Mutating a minibinder against a Streptomyces polyketide cyclase

Target, a polyketide cyclase from Streptomyces: MDASEPAELRTTYIFGPAEGSTWGLTYEGIEAKLRERETDTFVRIDEGEKGPVRGSAMHFGITVGEEELEGMAKLSPEGIAIEDCTAHAAAEFVKWLWGSVVPDGSSITFNTEWGLEADLPDALVPHVSRPRLVATFLAHLEATGGLD

Starting minibinder, 80 residues: MKLDEKEDIFEELKKVLAEHGLNDPDKNYTKEDKKLQAKLVLEHLKSKGAQVKGFPAMLIFLVKELGISYAEFMKNIREQ

A model of the two together, with the target as the first chain:
């Protein structure tokens, strides 16, 4: 596989607070920010039950650039995921998280489905320009080694 | 797979684990309990004919909550 193919790859990106910290989000707060961005996007909050299997969750739609994506948020463990996502869309999404959703000055970690499958540890999202964020995510995808 | 179908499958998983005493948030599960949790989850997903690749976020959060390595979980699915 040549280097240009990683930019076309789609996977699930998982974002969360730095280990040992919390963003302190609520589903209602996340919903408000989603609708501020796009009034008619879908949001479904499943109140769930406390337990190891399927506590509460929030499912949502979001348009990133020209792509309509689906995501999921959880409060325990705290995190926000975007499915079927390119590195470019993930970079745009995380800038929105920083600008609109998570508390000012919060750290954001990321991983992907492939990174988790390859046992890569969660990594801090650097506070850099969008092209450098894309490069960071592409380097992560290359480090998964499989891409199959 | 549509969101409603994903939700139905995971509601069924919750019931299966609860029936075995494996869905209690206040319980510290042993290593053997966690193996049984993983086995029951795998058996249920396979019984539905679902390719679990269709909802990776839900699976990732599920295995994190159960304390199961995602790498190990996916290896077990591929070997079945």
């Amino acid at each position: 596989m040549d280097a240009s193919e990683p930019a076309e790859l789609r996977t699930t990106y998982i974002f969360g607070p730095a280990e040992g910290s919390t963003w302190g989000l609520t589903y209602e707060g996340i919903e408000a920010k989603l609708r501020e961005r796009e009034t008619d996007t879908f949001v479904r909050i499943d109140e769930g039950e406390k337990g190891p299997v399927r506590g509460s969750a929030m499912h949502f739609g979001i348009t990133v650039g020209e792509e309509e994506l689906e995501g999921m948020a959880k409060l325990s463990p705290e995190g926000i995921a975007i499915e079927d996502c390119t590195a470019h869309a993930a970079a745009e999404f995380v800038k929105w998280l920083w600008g609109s959703v998570v508390p000012d000055g919060s750290s954001i970690t990321f991983n992907t489905e492939w990174g988790l499958e390859a046992d890569l540890p969660d990594a801090l999202v650097p506070h850099v320009s969008r092209p450098r964020l894309v490069a960071t995510f592409l380097a992560h995808l290359e480090a998964t080694g499989g891409l199959d | 797979m549509k969101l409603d179908e994903k939700e139905d499958i995971f509601e069924e998983l919750k019931k299966v684990l609860a029936e075995h005493g494996l869905n209690d948030p206040d319980k510290n599960y042993t290593k053997e309990d966690k193996k049984l949790q993983a086995k029951l989850v795998l058996e249920h997903l396979k019984s539905k004919g679902a390719q679990v690749k269709g909802f990776p976020a839900m699976l990732i959060f599920l295995v994190k909550e159960l304390g199961i390595s995602y790498a190990e979980f996916m290896k077990n699915i591929r070997e079945q």

The site centered on target strands bearing the nonpolar Ile14, Met72 and Ala81. Arg44, Asp46 and His59 lay to one side, and the acidic Glu83, Glu113 and Glu117 also bordered it. The binder's third helix covered the center, its first helix ran past Arg44, and its fourth met Glu117.

All structures and effects on binding were computational calls from a predictive model, not measurements. Each trial was compared with the reference, the best design so far, and mutations were kept only if the variant improved on it.

In trial 1, E7D/A57L/L66F was predicted to be deleterious. Binder Ala57, on the third helix, had nestled against target Met72 and Glu83, with a backbone hydrogen bond to the latter. Binder Glu7 had paired with target Arg54, and binder Leu66 had touched target Pro52. The variant could not be placed reliably, so crowding by the larger Leu57 was only one possible cause.

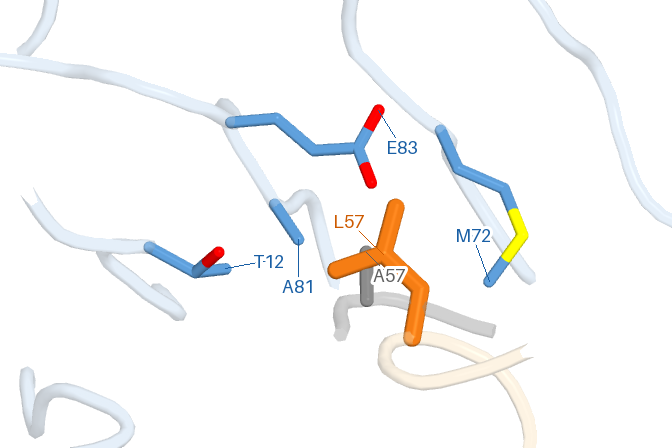
A57L near target Met72, Ala81 and Glu83, with the old side chain gray, the new one orange and target residues blue. Only one of the repeated predictions is pictured each time, with dashes for its possible hydrogen bonds; some don't hold up in repeat predictions, and the text doesn't count them.

Trial 2, L3S/F55Y/A57N, also gave a predicted loss. Besides enlarging residue 57, it shortened binder Leu3, which had rested on target Arg44 and His59, and added a hydroxyl to binder Phe55, which had grazed target Glu83. No dependable complex emerged, and the effects could not be separated.

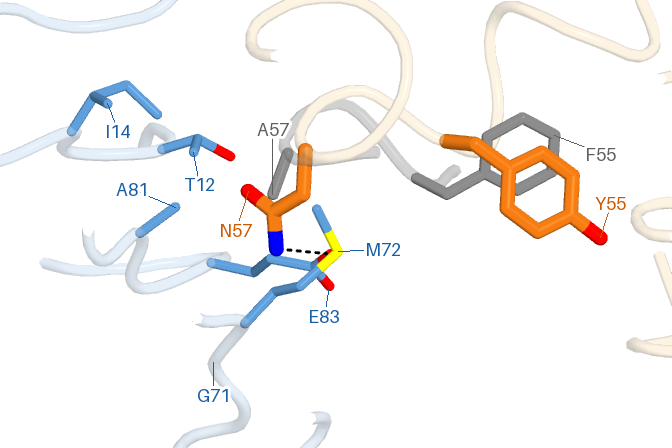
A57N and F55Y near target Ile14, Met72 and Glu83.

L3E/F61E, in trial 3, was predicted to be strongly deleterious. Binder Phe61 had lain among target Ile14, Met72, Lys74, Gly79 and Ala81. Burying a carboxylate in that largely nonpolar patch was probably costly, although Leu3 changed too and the new arrangement was uncertain.

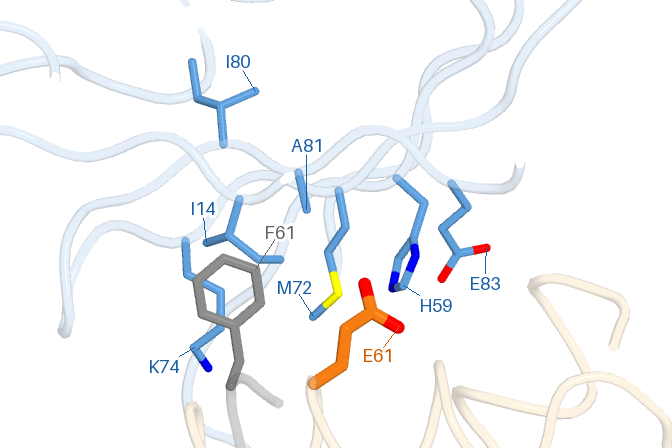
F61E overlaid on the reference pose, among target Ile14, Met72, Lys74 and Ala81.

Trial 4 made A57D alone, and the predicted loss was large. The binder found no clear position. Aspartate would put negative charge where alanine had fitted against target Met72 and Glu83, suggesting repulsion from the glutamate and a penalty for shedding water.

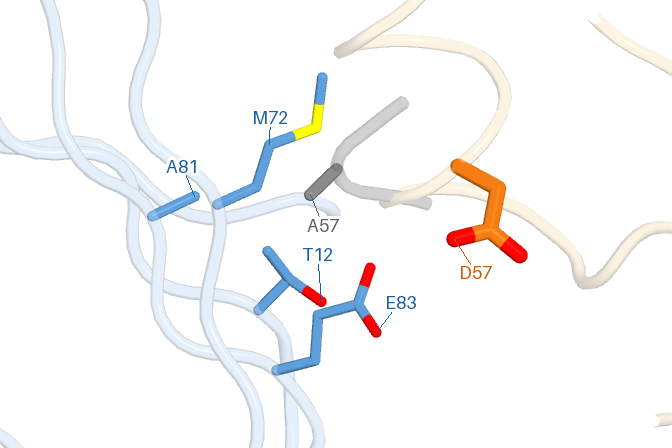
A57D overlaid on the reference pose, beside target Met72 and Glu83.

Trial 5, L3N, was predicted to be neutral. The binder's new asparagine only brushed target Arg44 and gave up leucine's contact with target His59, so that packing apparently contributed little in this design.

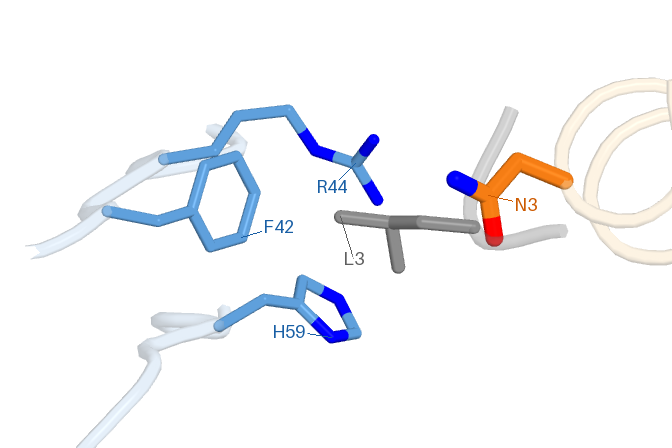
L3N with target Phe42, Arg44 and His59.

With L22P in trial 6, predicted binding was essentially unchanged. Leucine in this binder loop had scarcely reached target Pro52, whereas proline lay against both Pro52 and Val53. Other contacts formed too, while binder Pro25 left target Lys50. Added contacts did not necessarily make a better design.

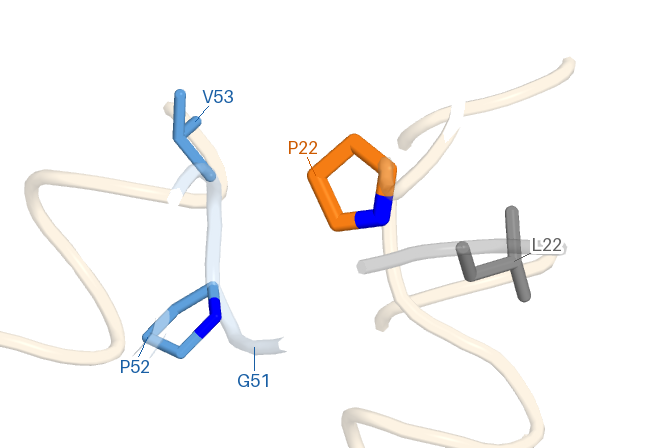
L22P near target Pro52 and Val53, with the old binder overlaid on the new pose.

R78N, in trial 7, was likewise predicted to be neutral. Binder Arg78 had formed a salt bridge with target Glu117, which the shorter asparagine hardly reached. Ion pairs exposed to water often contribute little, and this may have been one.

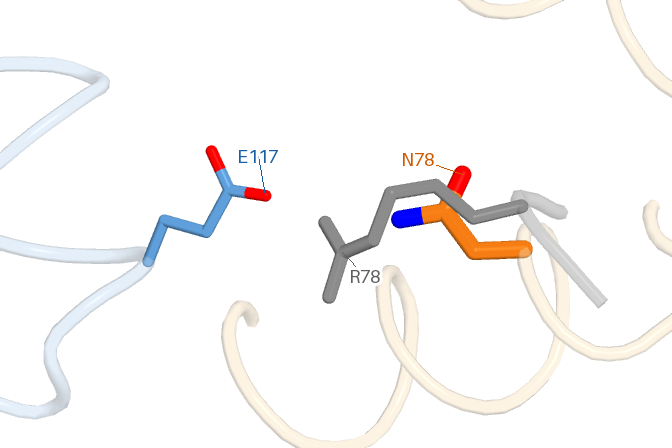
R78N beside target Glu117.

Trial 8, Y70R, brought a large predicted loss. Binder Tyr70, on the fourth helix, had lain against target Glu113, Leu116 and Glu117. Despite those acidic neighbors, arginine yielded no trustworthy placement, suggesting that the ring's broad packing surface mattered more than complementary charge.

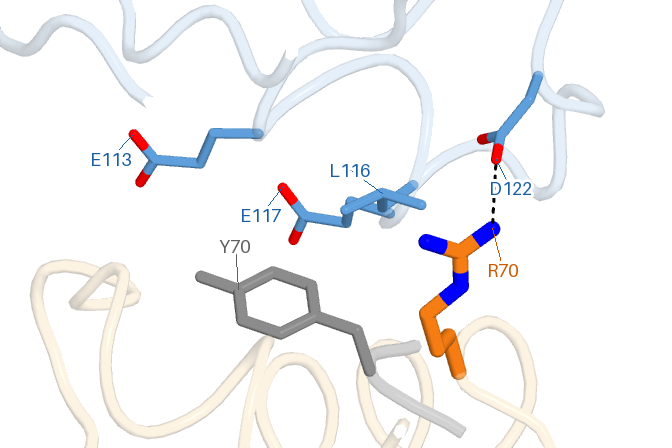
Y70R with target Glu113, Leu116 and Glu117.

Trial 9, E11I/D24N/A57N, brought a large predicted gain. The binder shifted, and its residue 11 traded a salt bridge with target Arg54 for packing against target Asp46. Binder Asn57 touched target Met72 and Ala81 and hydrogen-bonded to Glu83, while binder residue 24 made no lasting contact before or after. Removing negative charge near Asp46 may have helped, but no mutation was tested alone. All three were carried forward in the new reference.

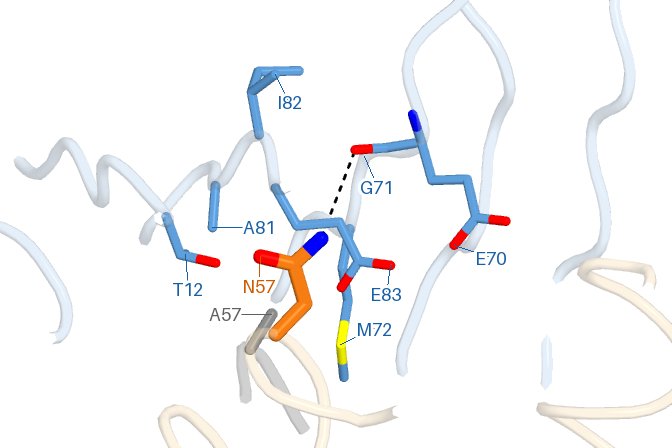
A57N among target Met72, Ala81 and Glu83.

In trial 10, E7V was predicted to be strongly deleterious. In the shifted reference, binder Glu7 had leaned on target Arg44 and His59 and formed a salt bridge with Arg44, despite lying near the like-charged Asp46. Valine left the complex poorly defined, perhaps because this arrangement depended on that bridge.

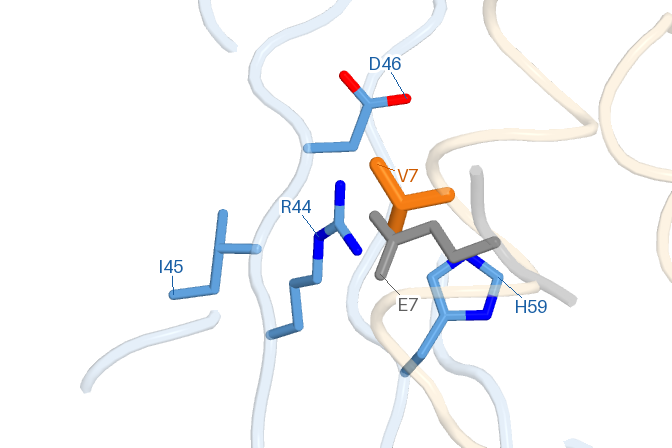
E7V overlaid on the reference pose, near target Arg44, Asp46 and His59.

Trial 11 introduced L3Y/M58F, for a large predicted loss. Binder Tyr3 kept leucine's contacts with target Phe42, His59 and Glu70 and added a hydrogen bond to His59. Binder Phe58, like methionine, touched target His59 and Met72. These contacts did not explain the result, but the bulkier rings may have disturbed the fit elsewhere: salt bridges from binder Lys14 to target Asp46 and from binder Asp26 to target Arg54 disappeared.

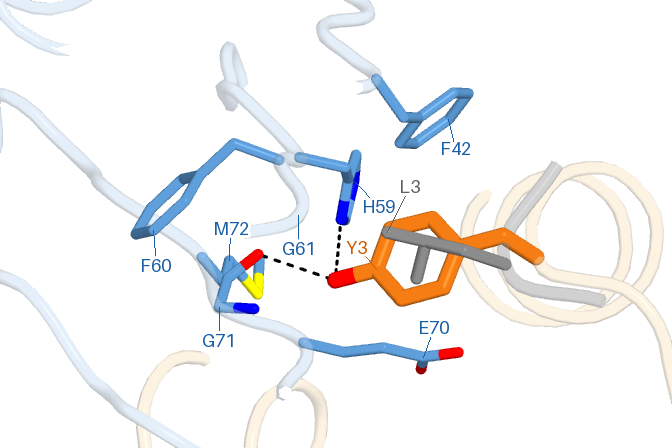
L3Y with target Phe42, His59 and Glu70.

M58T, in trial 12, was predicted to be deleterious. Binder Met58 had spanned target His59 and Met72, whereas threonine only skimmed Met72. The same salt bridges disappeared, although new packing formed elsewhere. A short, branched side chain probably lacked the reach needed here.

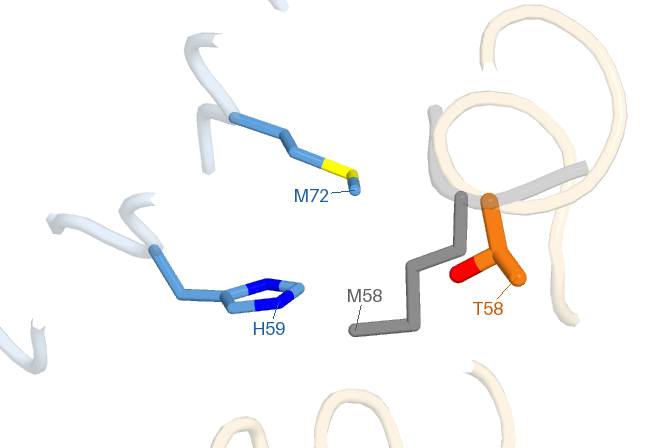
M58T beside target His59 and Met72.

Trial 13, N57I/K64W, produced a predicted loss. Binder Ile57 touched more of the target's strands but lost asparagine's hydrogen bond to Glu83. Binder residue 64 moved from target Leu116 to Ile14 and Pro77, and binder Lys6 and Lys14 lost salt bridges. Either mutation could have been responsible.

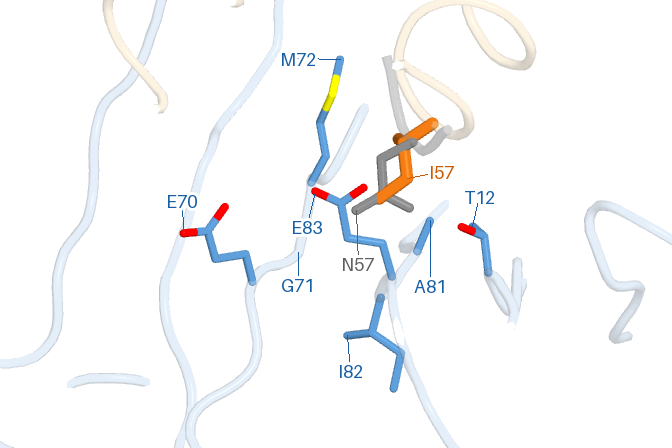
N57I among target Thr12, Met72, Ala81 and Glu83.

For A71F, in trial 14, the predicted loss was large. Binder Ala71 had sat against target Glu117, and the variant had no reliable docking geometry. A phenyl ring was probably too bulky for this close approach to an acidic edge.

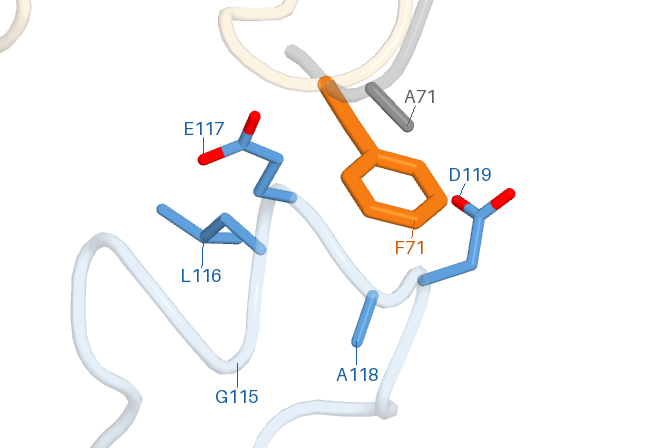
A71F overlaid on the reference pose, near target Glu117 and Asp119.

In trial 15, K2T/N57A was predicted to be beneficial. The binder's restored Ala57 sat against target Met72 and Glu83 and regained its backbone hydrogen bond to Glu83, while binder Pro56 picked up target Thr12. Binder residue 2 had no persistent contact in either form. A closer fit at 57 was therefore plausible, though not isolated. Both mutations entered the reference.

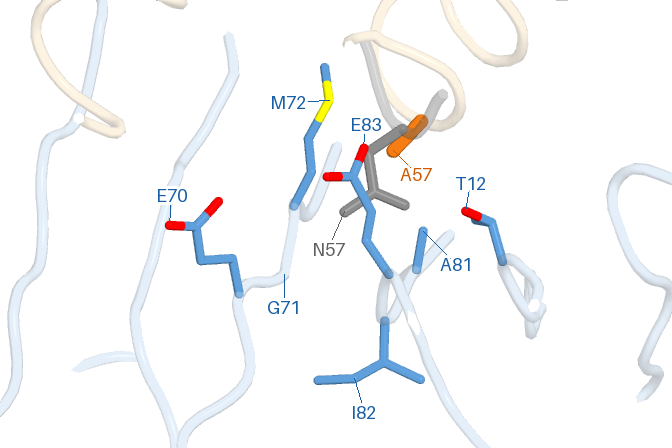
N57A with target Thr12, Met72 and Glu83.

Trial 16 applied E7V to this reference and gave a predicted gain. Here binder Glu7 had hydrogen-bonded to target His59 and remained near Asp46, but had no salt bridge to Arg44. Valine preserved the packing against Arg44 and His59 and removed the like-charge pairing. With no bridge to sacrifice, unlike in trial 10, that relief may have outweighed the lost hydrogen bond. The mutation was kept.

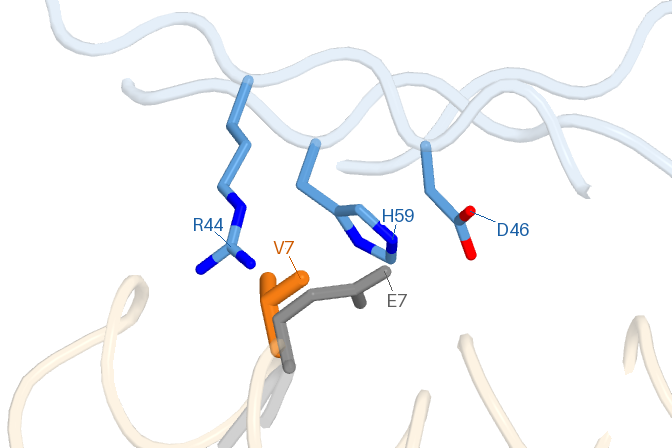
E7V near target Arg44, Asp46 and His59.

The best design overall carried K2T/E7V/E11I/D24N, with a confidently modelled interface and a large predicted gain over the start.

Its sequence: MTLDEKVDIFIELKKVLAEHGLNNPDKNYTKEDKKLQAKLVLEHLKSKGAQVKGFPAMLIFLVKELGISYAEFMKNIREQ

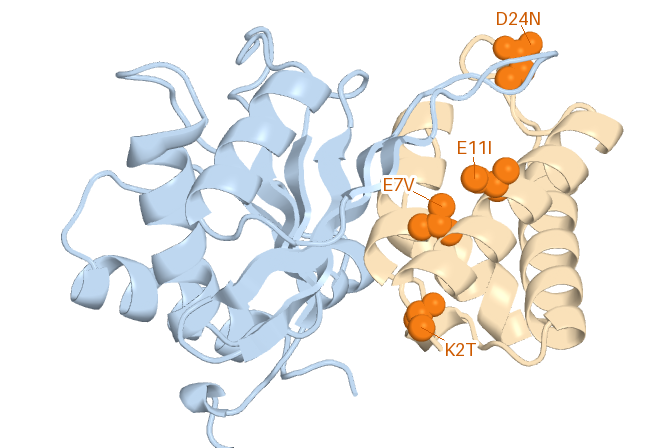
The final complex, with the target pale blue, the binder pale orange and side chains that differ from the start as orange spheres.

The predictions favored a closely fitted, nonpolar third helix on the binder: aromatic Phe61 over target Ile14, Met72 and Ala81, long and flexible Met58 across target His59 and Met72, and small Ala57 beside target Glu83. Asparagine could be accommodated at 57, but aspartate was strongly disfavored, and leucine and isoleucine appeared only in losing combinations. On the binder's fourth helix, they favored aromatic Tyr70 and small Ala71 against the target's Glu117 region, while binder Arg78 seemed dispensable.

Along the binder's first helix, the predictions favored nonpolar Val7 and Ile11 facing target Arg44, Asp46 and His59, although valine helped only in the design where Glu7 lacked its salt bridge. They argued against acidic side chains in the central patch, arginine at 70, bulk at 71, threonine at 58, and aromatic rings at 3 and 58 together.